Nanobody edits against a Prasinovirus GxxExxY protein

The target is a GxxExxY protein from an unclassified Prasinovirus, possibly a single domain of it.

Target sequence: MADLVRDVTQAVWTALGPGYSESVYHNAMEVALRKRGVPYETERIIPVTYDGHNVGNVRADIIIDNKIVIEIKSVSRMTEQFRIQIQKYMELTGCKEGYLVNFPTTDSVVHVEYIN

Starting nanobody binder, numbered sequentially along the chain: QVQLVESGGGLVQAGDSLRLSCAASGLTASDYVMGWFRQAPGREREFVASIWWGDSEPYGTDSVKGRFAISRDNAKNTMYLQMNSLKPEDTAVYYCAALSASRRGGRYQYWGQGTQVTVSS

Predicted structure:
């Protein structure tokens, strides 16, 4: 599974390169997943509860087979807050694996970070 | 409309091989990815393998890697799953399914009725 996410991310980056919005890379990753026949869902709305009450919602970018959360960024610098965010999404969804993906804003190397 | 019909299931011994077939009608091969799923009693349906039109590289889950091979005959509009070195844990109903490559959404849209595979120890 780590090989799948890295392969999809690299294929998108190789074809598109820098200069697009985050949503373009997100949509391209969906195309790459569909062409591989990978079941996935996108933009799942996940309620946050406190003492049985809904106190807000968060939105996961891509979930594969209810096992993997993928969060997509297009930023010049990754932050610890992004790692905290995906760990929280894993807790809320029950997904045991997370991948934090960054498509850089310049012609650089894509970042794929495994979170467990 | 799209119809998918599985065949080739049966009762076999551990270590045996089986080949499943899925005959498709009402779809254009280049527009769809074909996949195999399986569901054991009391478990959720799980993805097994998929193949896109022509010479596209097939994709398969780790649990069957090296033992199962997926292939597609576009002239017959038929997909196959060659299952080797079968284990009792491969016992399940096997479903053929189709996913539009161009339509947004990653859920398989068309499903066959399933074929039972039972592997005894």
């Amino acid at each position: 599974m780590a090989d799948l996410v890295r392969d999809v991310t690299q294929a998108v980056w190789t074809a598109l390169g820098p200069g697009y919005s985050e949503s373009v890379y997100h949509n391209a990753m969906e195309v790459a997943l569909r062409k591989r026949g990978v079941p996935y869902e996108t933009e799942r709305i996940i309620p946050v509860t406190y003492d049985g009450h809904n106190v807000g919602n968060v939105r996961a970018d891509i979930i594969i087979d209810n096992k993997i959360v993928i969060e997509i960024k297009s930023v010049s610098r990754m932050t610890e807050q992004f790692r905290i965010q995906i760990q929280k999404y894993m807790e809320l969804t029950g997904c045991k694996e997370g991948y934090l993906v960054n498509f850089p804003t310049t012609d650089s190397v894509v970042h794929v970070e495994y979170i467990n | 409309q799209v119809q998918l019909v599985e065949s080739g299931g049966g009762l076999v011994q551990a270590g045996d091989s089986l080949r499943l077939s899925c005959a498709a009608s009402g779809l254009t091969a280049s527009d769809y990815v074909m996949g195999w799923f399986r569901q054991a009693p009391g478990r959720e349906r799980e993805f097994v393998a998929s193949i896109w039109w022509g010479d596209s590289e097939p994709y398969g889950t780790d649990s069957v890697k090296g033992r199962f091979a997926i292939s597609r005959d576009n002239a017959k509009n038929t997909m196959y799953l060659q299952m080797n070195s079968l284990k009792p844990e491969d016992t399940a109903v096997y479903y053929c399914a189709a996913l539009s490559a161009s339509r947004r959404g990653g859920r398989y849209q068309y499903w066959g009725q399933g074929t039972q595979v039972t592997v005894s120890s």

All structures and binding outcomes here are computational predictions, and none has been measured.

Q: The first design puts tyrosine in place of the binder's Trp52 (CDR2) and lysine in place of Arg103 (CDR3). How should it rank against the starting design?

A: Far above it in predicted binding. The starting design has no reliable placement on the target. Now Tyr52 rests against the target's Lys35, and Lys103 makes a backbone hydrogen bond to the target's Arg34, both near the end of a helix. An aromatic ring can suit lysine's long carbon chain, but neither edit can be credited alone. Both carry forward in the running best.

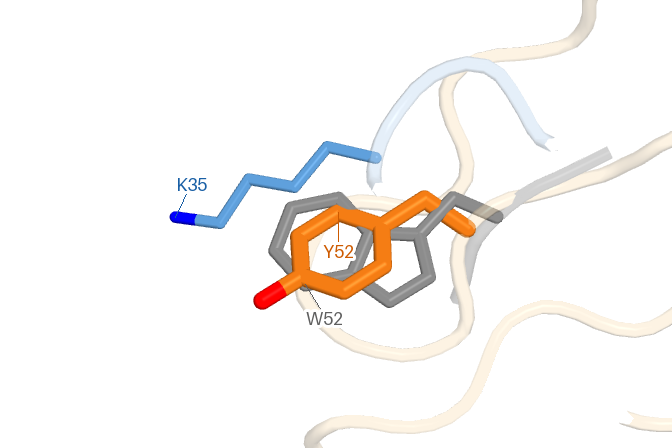
Tyrosine in place of Trp52 beside the target's Lys35, with the old side chain gray, the new one orange and target residues blue. These views use one predicted model apiece and draw its polar contacts as dashes; the discussion ignores those that don't recur across predictions.

Q: With glutamate in place of the binder's Tyr59 (CDR2), tryptophan in place of Ser102 and phenylalanine in place of Tyr108 (both CDR3), does the design hold the target as well as before?

A: No, it is predicted to hold far less well, and its position becomes uncertain. Tyr59 lay against the target's Leu4, Arg36 and Val38, a partly greasy patch that may not suit glutamate. Ser102 only grazed the target's Arg34. Tyr108 hydrogen-bonded to the backbone of the target's Gly37, and phenylalanine lacks its hydroxyl. Any of these edits could be responsible, and none is kept.

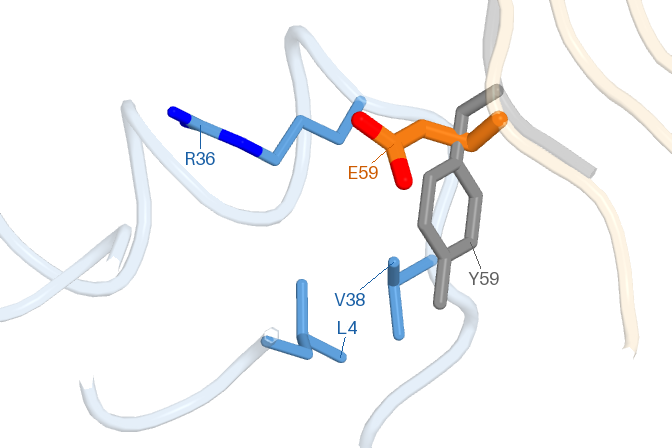
Glutamate in place of Tyr59, laid onto the earlier design's pose, with the target's Leu4, Arg36 and Val38.

Q: How does arginine in place of the binder's Tyr108 look for binding?

A: Very poor: predicted binding deteriorates sharply, and no dependable pose remains. Besides its hydrogen bond, Tyr108 lay against Gly37 and Pro39 in the target's loop. Arginine can donate hydrogen bonds, but its flexible, charged side chain probably cannot replace a ring resting on proline. Tyr108 stays.

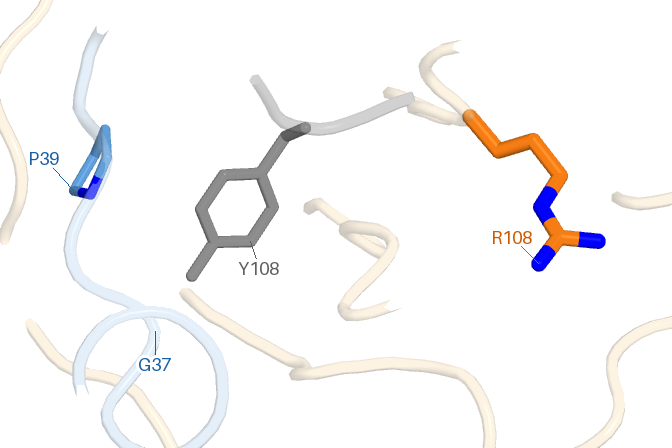
Arginine in place of Tyr108, laid onto the earlier design's pose, with the target's Gly37 and Pro39.

Q: Where should a design with glutamate in place of Arg104, aspartate in place of Gly105 and tryptophan in place of Gly106, all in the binder's CDR3, rank?

A: Far below the running best in predicted binding, with no settled placement. Arg104 formed salt bridges with the target's Glu30 and Glu43, which could repel a glutamate. Both glycines made backbone hydrogen bonds to the target's Tyr40, and adding side chains may hinder that close approach. The causes cannot be separated, and all three edits are dropped.

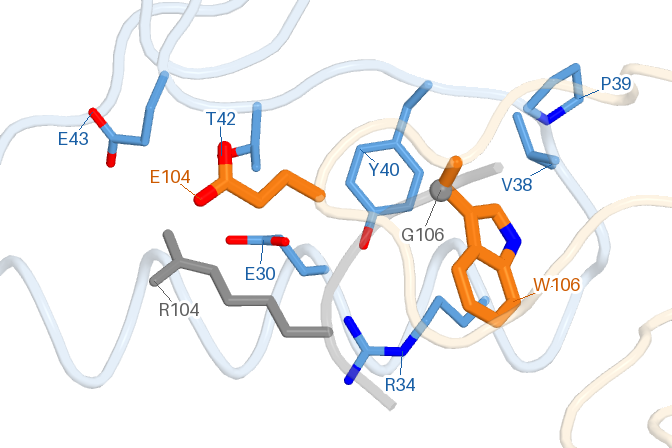
Tryptophan in place of Gly106 and glutamate in place of Arg104, with target residues including Glu30, Tyr40 and Glu43.

Q: Does the binder keep its hold with asparagine in place of its Tyr108?

A: No, its predicted hold is much weaker, and it cannot be placed reliably. Asparagine can hydrogen-bond, but is probably too short to reach the target's Gly37 and cover Pro39 as tyrosine did. Together with the arginine result, this suggests that a polar group alone is not enough here. The running best stands.

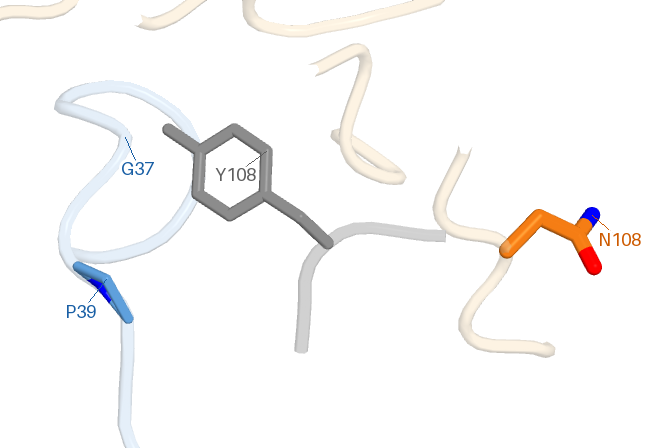
Asparagine in place of Tyr108, laid onto the earlier design's pose, with the target's Gly37 and Pro39.

Q: What is the outlook for aspartate in place of the binder's Ser102?

A: Very poor, with a large predicted loss of binding. Serine and aspartate both merely brush the target's Arg34, so the new negative charge gains no salt bridge. Elsewhere, the binder's Ser50 even gains contact with the target's Gly37, and its Arg104 hydrogen-bonds to the target's Asn27. The contacts do not explain the loss. Ser102 stays.

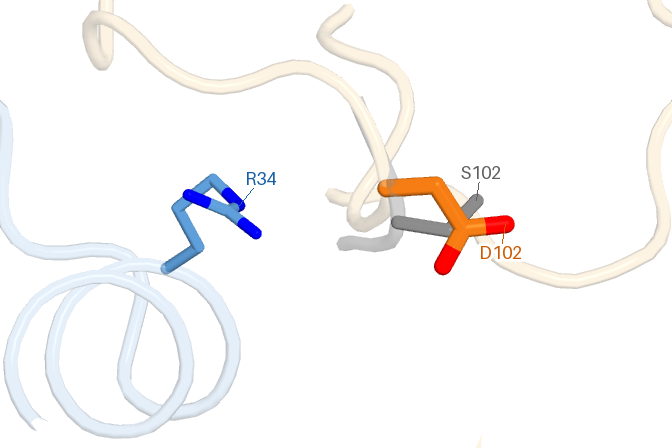
Aspartate in place of Ser102, with the target's Arg34.

Q: How should glutamine in place of the binder's Ser50 (CDR2), alanine in place of Tyr52 and histidine in place of Gly106 rank together?

A: Far below the running best, by prediction, and without a trustworthy pose. Ser50 hydrogen-bonded to the backbone of the target's Arg36, Tyr52 leaned on the target's Lys35, and Gly106 paired backbone to backbone with the target's Tyr40. The edits enlarge two small residues and remove a ring, so crowding and lost contact are both plausible. None is kept.

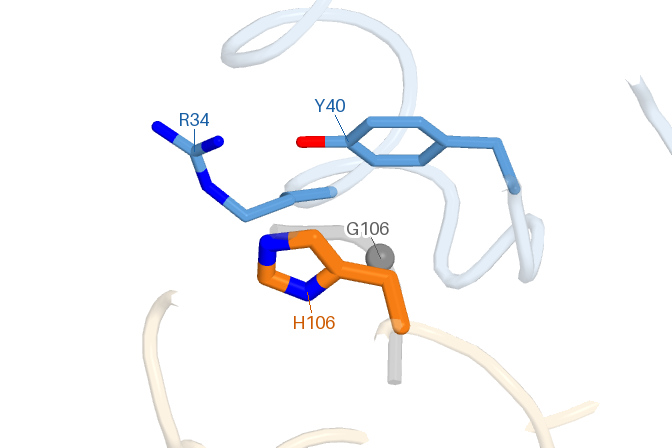
Histidine in place of Gly106, with the target's Arg34 and Tyr40.

Q: With leucine in place of the binder's Ser50 and lysine in place of Tyr52, does the design hold on as well as before?

A: No, it is expected to hold far less well, and no clear binding position emerges. Leucine has no hydroxyl to offer the backbone of the target's Arg36, and lysine brings a positive charge where a ring met the target's Lys35. Either could be costly. Ser50 and Tyr52 both stay.

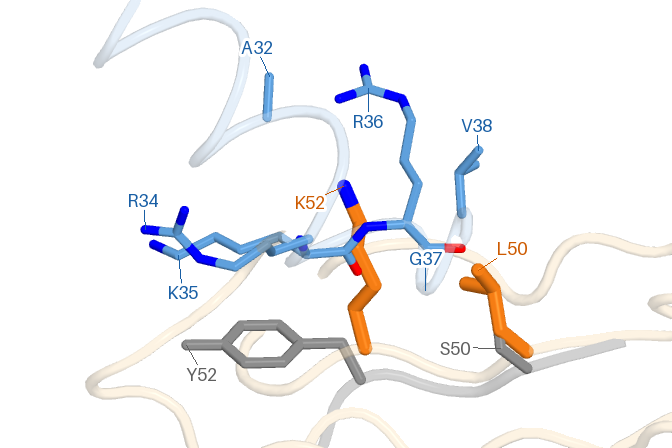
Leucine in place of Ser50 and lysine in place of Tyr52, laid onto the earlier design's pose, with target residues including Lys35, Arg36 and Gly37.

Q: How does threonine in place of the binder's Val33, in CDR1, look for binding?

A: Promising: predicted binding improves. Valine sat against the target's Lys35 and Gly37. Threonine keeps the Gly37 contact and hydrogen-bonds to the backbone of the target's Arg34 and Lys35, while the binder's Leu99 also comes against that glycine. Backbone carbonyls at the end of a helix often lack partners, so a hydroxyl on a valine-sized side chain probably fits well. This becomes the running best.

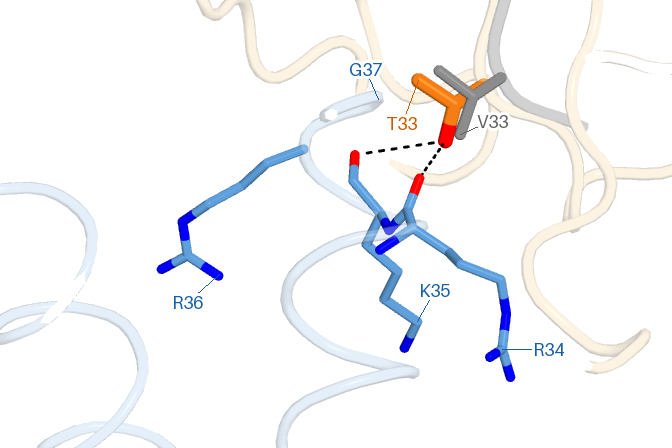
Threonine in place of Val33, with the target's Arg34, Lys35, Arg36 and Gly37.

Q: Where should a design rank with leucine in place of the binder's Glu57 (CDR2), aspartate in place of Ser100 and valine in place of Ala101 (both CDR3)?

A: Above the running best in predicted binding. Val101 keeps alanine's backbone hydrogen bond to the target's Arg34 and adds side-chain contact with Arg34 and Lys35. Leu57 skims the target's Arg36, where glutamate had no lasting contact, and Asp100, like serine, only brushes the target's Arg34. The target's Gly37 gains contact with the binder's Ser50 and loses it with Leu99. Valine's added surface may help, but its share is not isolated. All three edits join the running best.

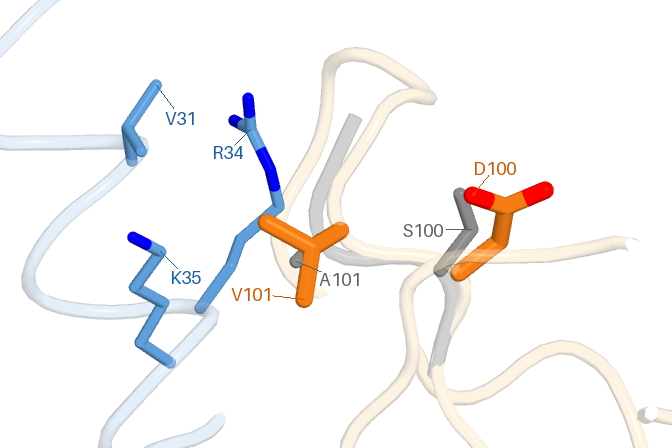
Valine in place of Ala101 and aspartate in place of Ser100, with the target's Val31, Arg34 and Lys35.

Q: Is the hold as good with alanine in place of the binder's Gly54, in CDR2?

A: Yes, it is predicted to be about as good. Neither residue makes lasting contact with the target, so the extra methyl group seems to matter little. The edit is not carried forward.

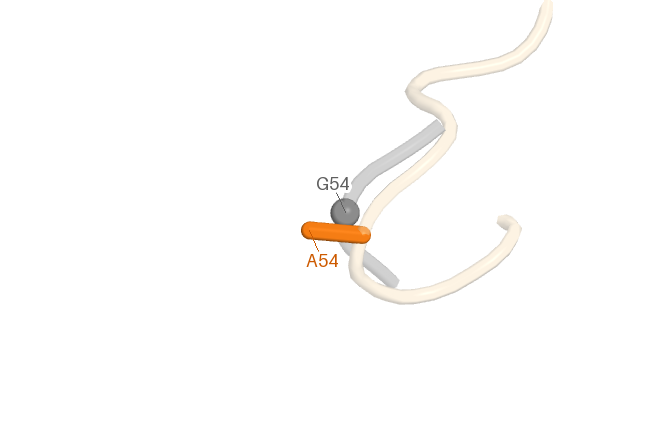
Alanine in place of Gly54, with no target residue close enough to draw.

Q: What is the outlook for threonine in place of the binder's Val101?

A: Poor: predicted binding deteriorates. Threonine retains the backbone hydrogen bond to the target's Arg34 and the contact with Arg34 and Lys35, so the contacts alone do not explain it. Possibly the carbon stems of those target residues prefer a methyl group to a hydroxyl. Unlike at binder position 33, this swap gains no hydrogen bond. Val101 stays.

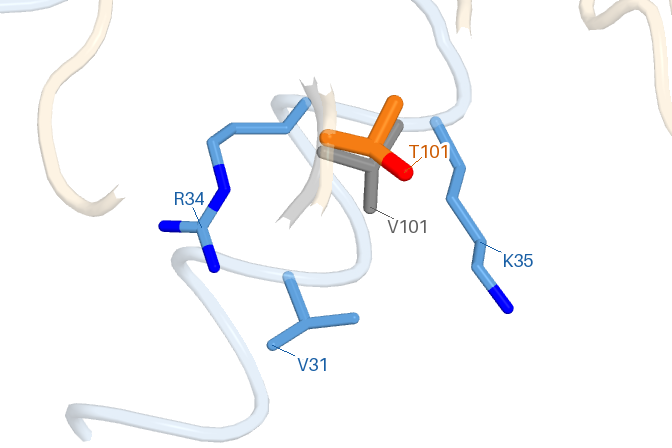
Threonine in place of Val101, with the target's Val31, Arg34 and Lys35.

Q: How should serine in place of the binder's Arg107, in CDR3, rank?

A: About level with the running best in predicted binding. Both residues have only marginal contact with the target's Tyr40, which suggests that arginine's length and charge contribute little. Arg107 stays.

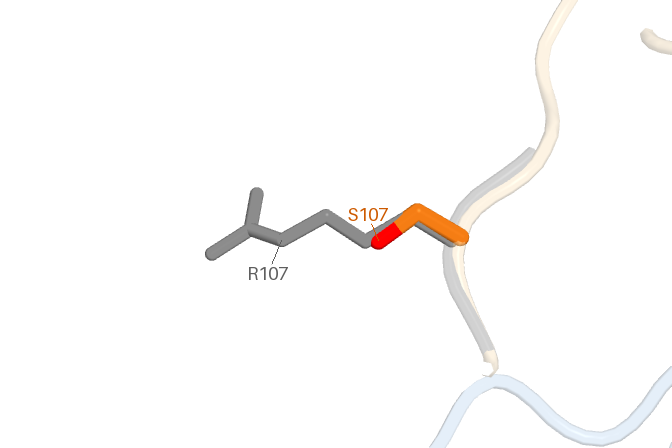
Serine in place of Arg107, with no target residue close enough to draw.

Q: Does the design hold on as well with lysine in place of the binder's Arg107?

A: Yes, about as well, by prediction. Lysine keeps the positive charge and the same faint contact with the target's Tyr40. As with serine, this side chain appears to do little at the interface, and the running best is unchanged.

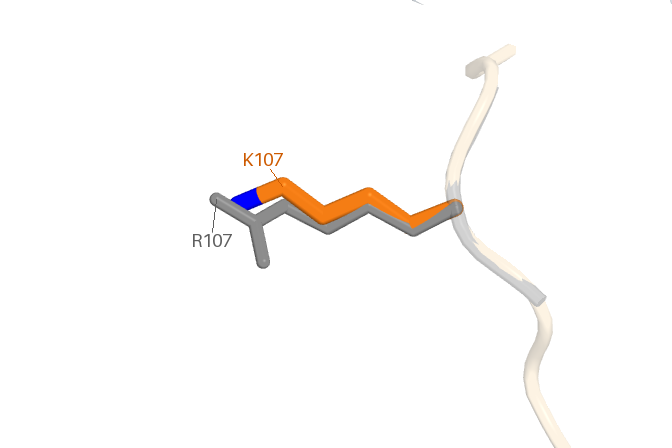
Lysine in place of Arg107, with no target residue close enough to draw.

Q: How does proline in place of the binder's Arg104 look for binding?

A: Unremarkable, with predicted binding about unchanged. In the current running best, Arg104 no longer forms its earlier salt bridges and only grazes the target's Asn27, Arg34 and Glu43. Proline retains just the light contact with Arg34, so there was probably little to lose. The edit is not adopted.

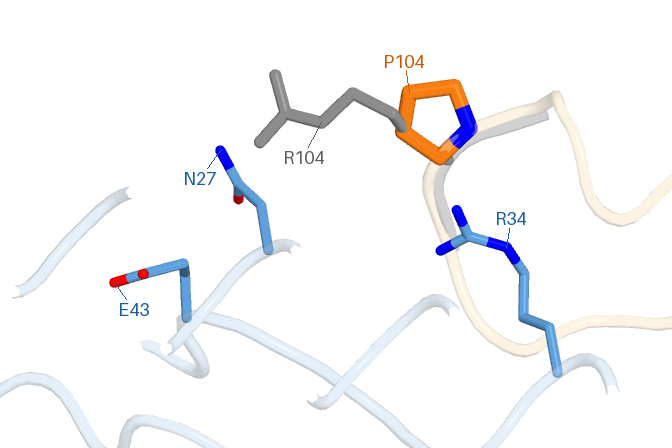
Proline in place of Arg104, with the target's Asn27, Arg34 and Glu43.

Q: Where should a design rank with asparagine in place of the binder's Ser30, leucine in place of Asp31 (both CDR1) and glycine in place of Gln109 (CDR3)?

A: Below the running best in predicted binding. Binder positions 30 and 109 make no lasting target contact before or after. Leu31 loses aspartate's slight contact with the target's Lys35, and the binder's Ser50 loses contact with the target's Gly37. Weaker charge attraction or altered loop shape could contribute, but no single cause stands out. None is kept.

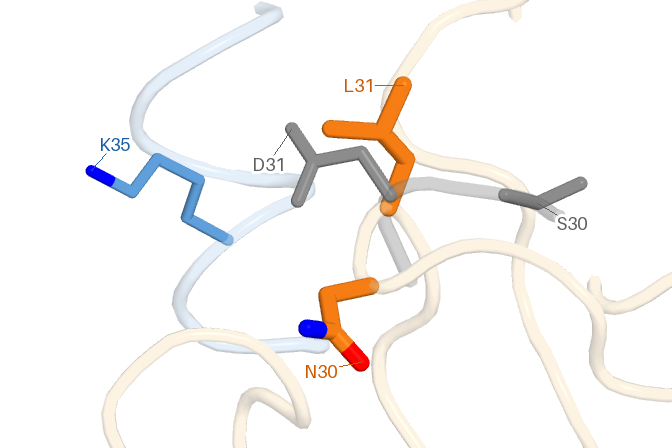
Leucine in place of Asp31 and asparagine in place of Ser30, with the target's Lys35.

The best design overall carries the edits that introduced Thr33, Tyr52, Leu57, Asp100, Val101 and Lys103. It is predicted to bind far better than the starting design, with a confidently modelled interface.

Final sequence: QVQLVESGGGLVQAGDSLRLSCAASGLTASDYTMGWFRQAPGREREFVASIYWGDSLPYGTDSVKGRFAISRDNAKNTMYLQMNSLKPEDTAVYYCAALDVSKRGGRYQYWGQGTQVTVSS

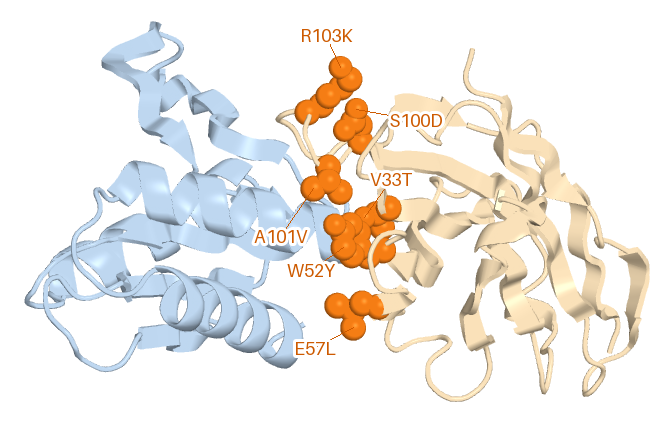
The whole final complex, with the target pale blue, the binder pale orange and side chains that differ from the start as orange spheres.

The predictions favor a binder that grips the target's helix end, Arg34 to Arg36, and the following loop, Gly37 to Tyr40, largely through their backbone. On the binder, that means small hydroxyl side chains at Thr33 and Ser50, backbone hydrogen bonds from Val101 and Lys103 to the target's Arg34, and close approach of Gly105 and Gly106 to the target's Tyr40.

Nonpolar contact completes the modelled interface. The binder's Tyr108 and framework Phe37 and Phe47 surround the target's Pro39. Its Tyr59 covers the target's Leu4 and Val38, Tyr52 meets the target's Lys35, and Leu99 and Val101 lie against the target's Arg34. Single edits most directly support threonine at binder position 33, valine at 101, serine at 102 and tyrosine at 108. The preferences at 50, 52, 59, 105 and 106 rest on combined edits and are less certain.

The predictions argue against arginine or asparagine at binder position 108, aspartate at 102 and threonine at 101, and more tentatively against larger side chains at 50, 105 and 106. Positions 54, 104 and 107 tolerate the single edits tried, with no predicted gain.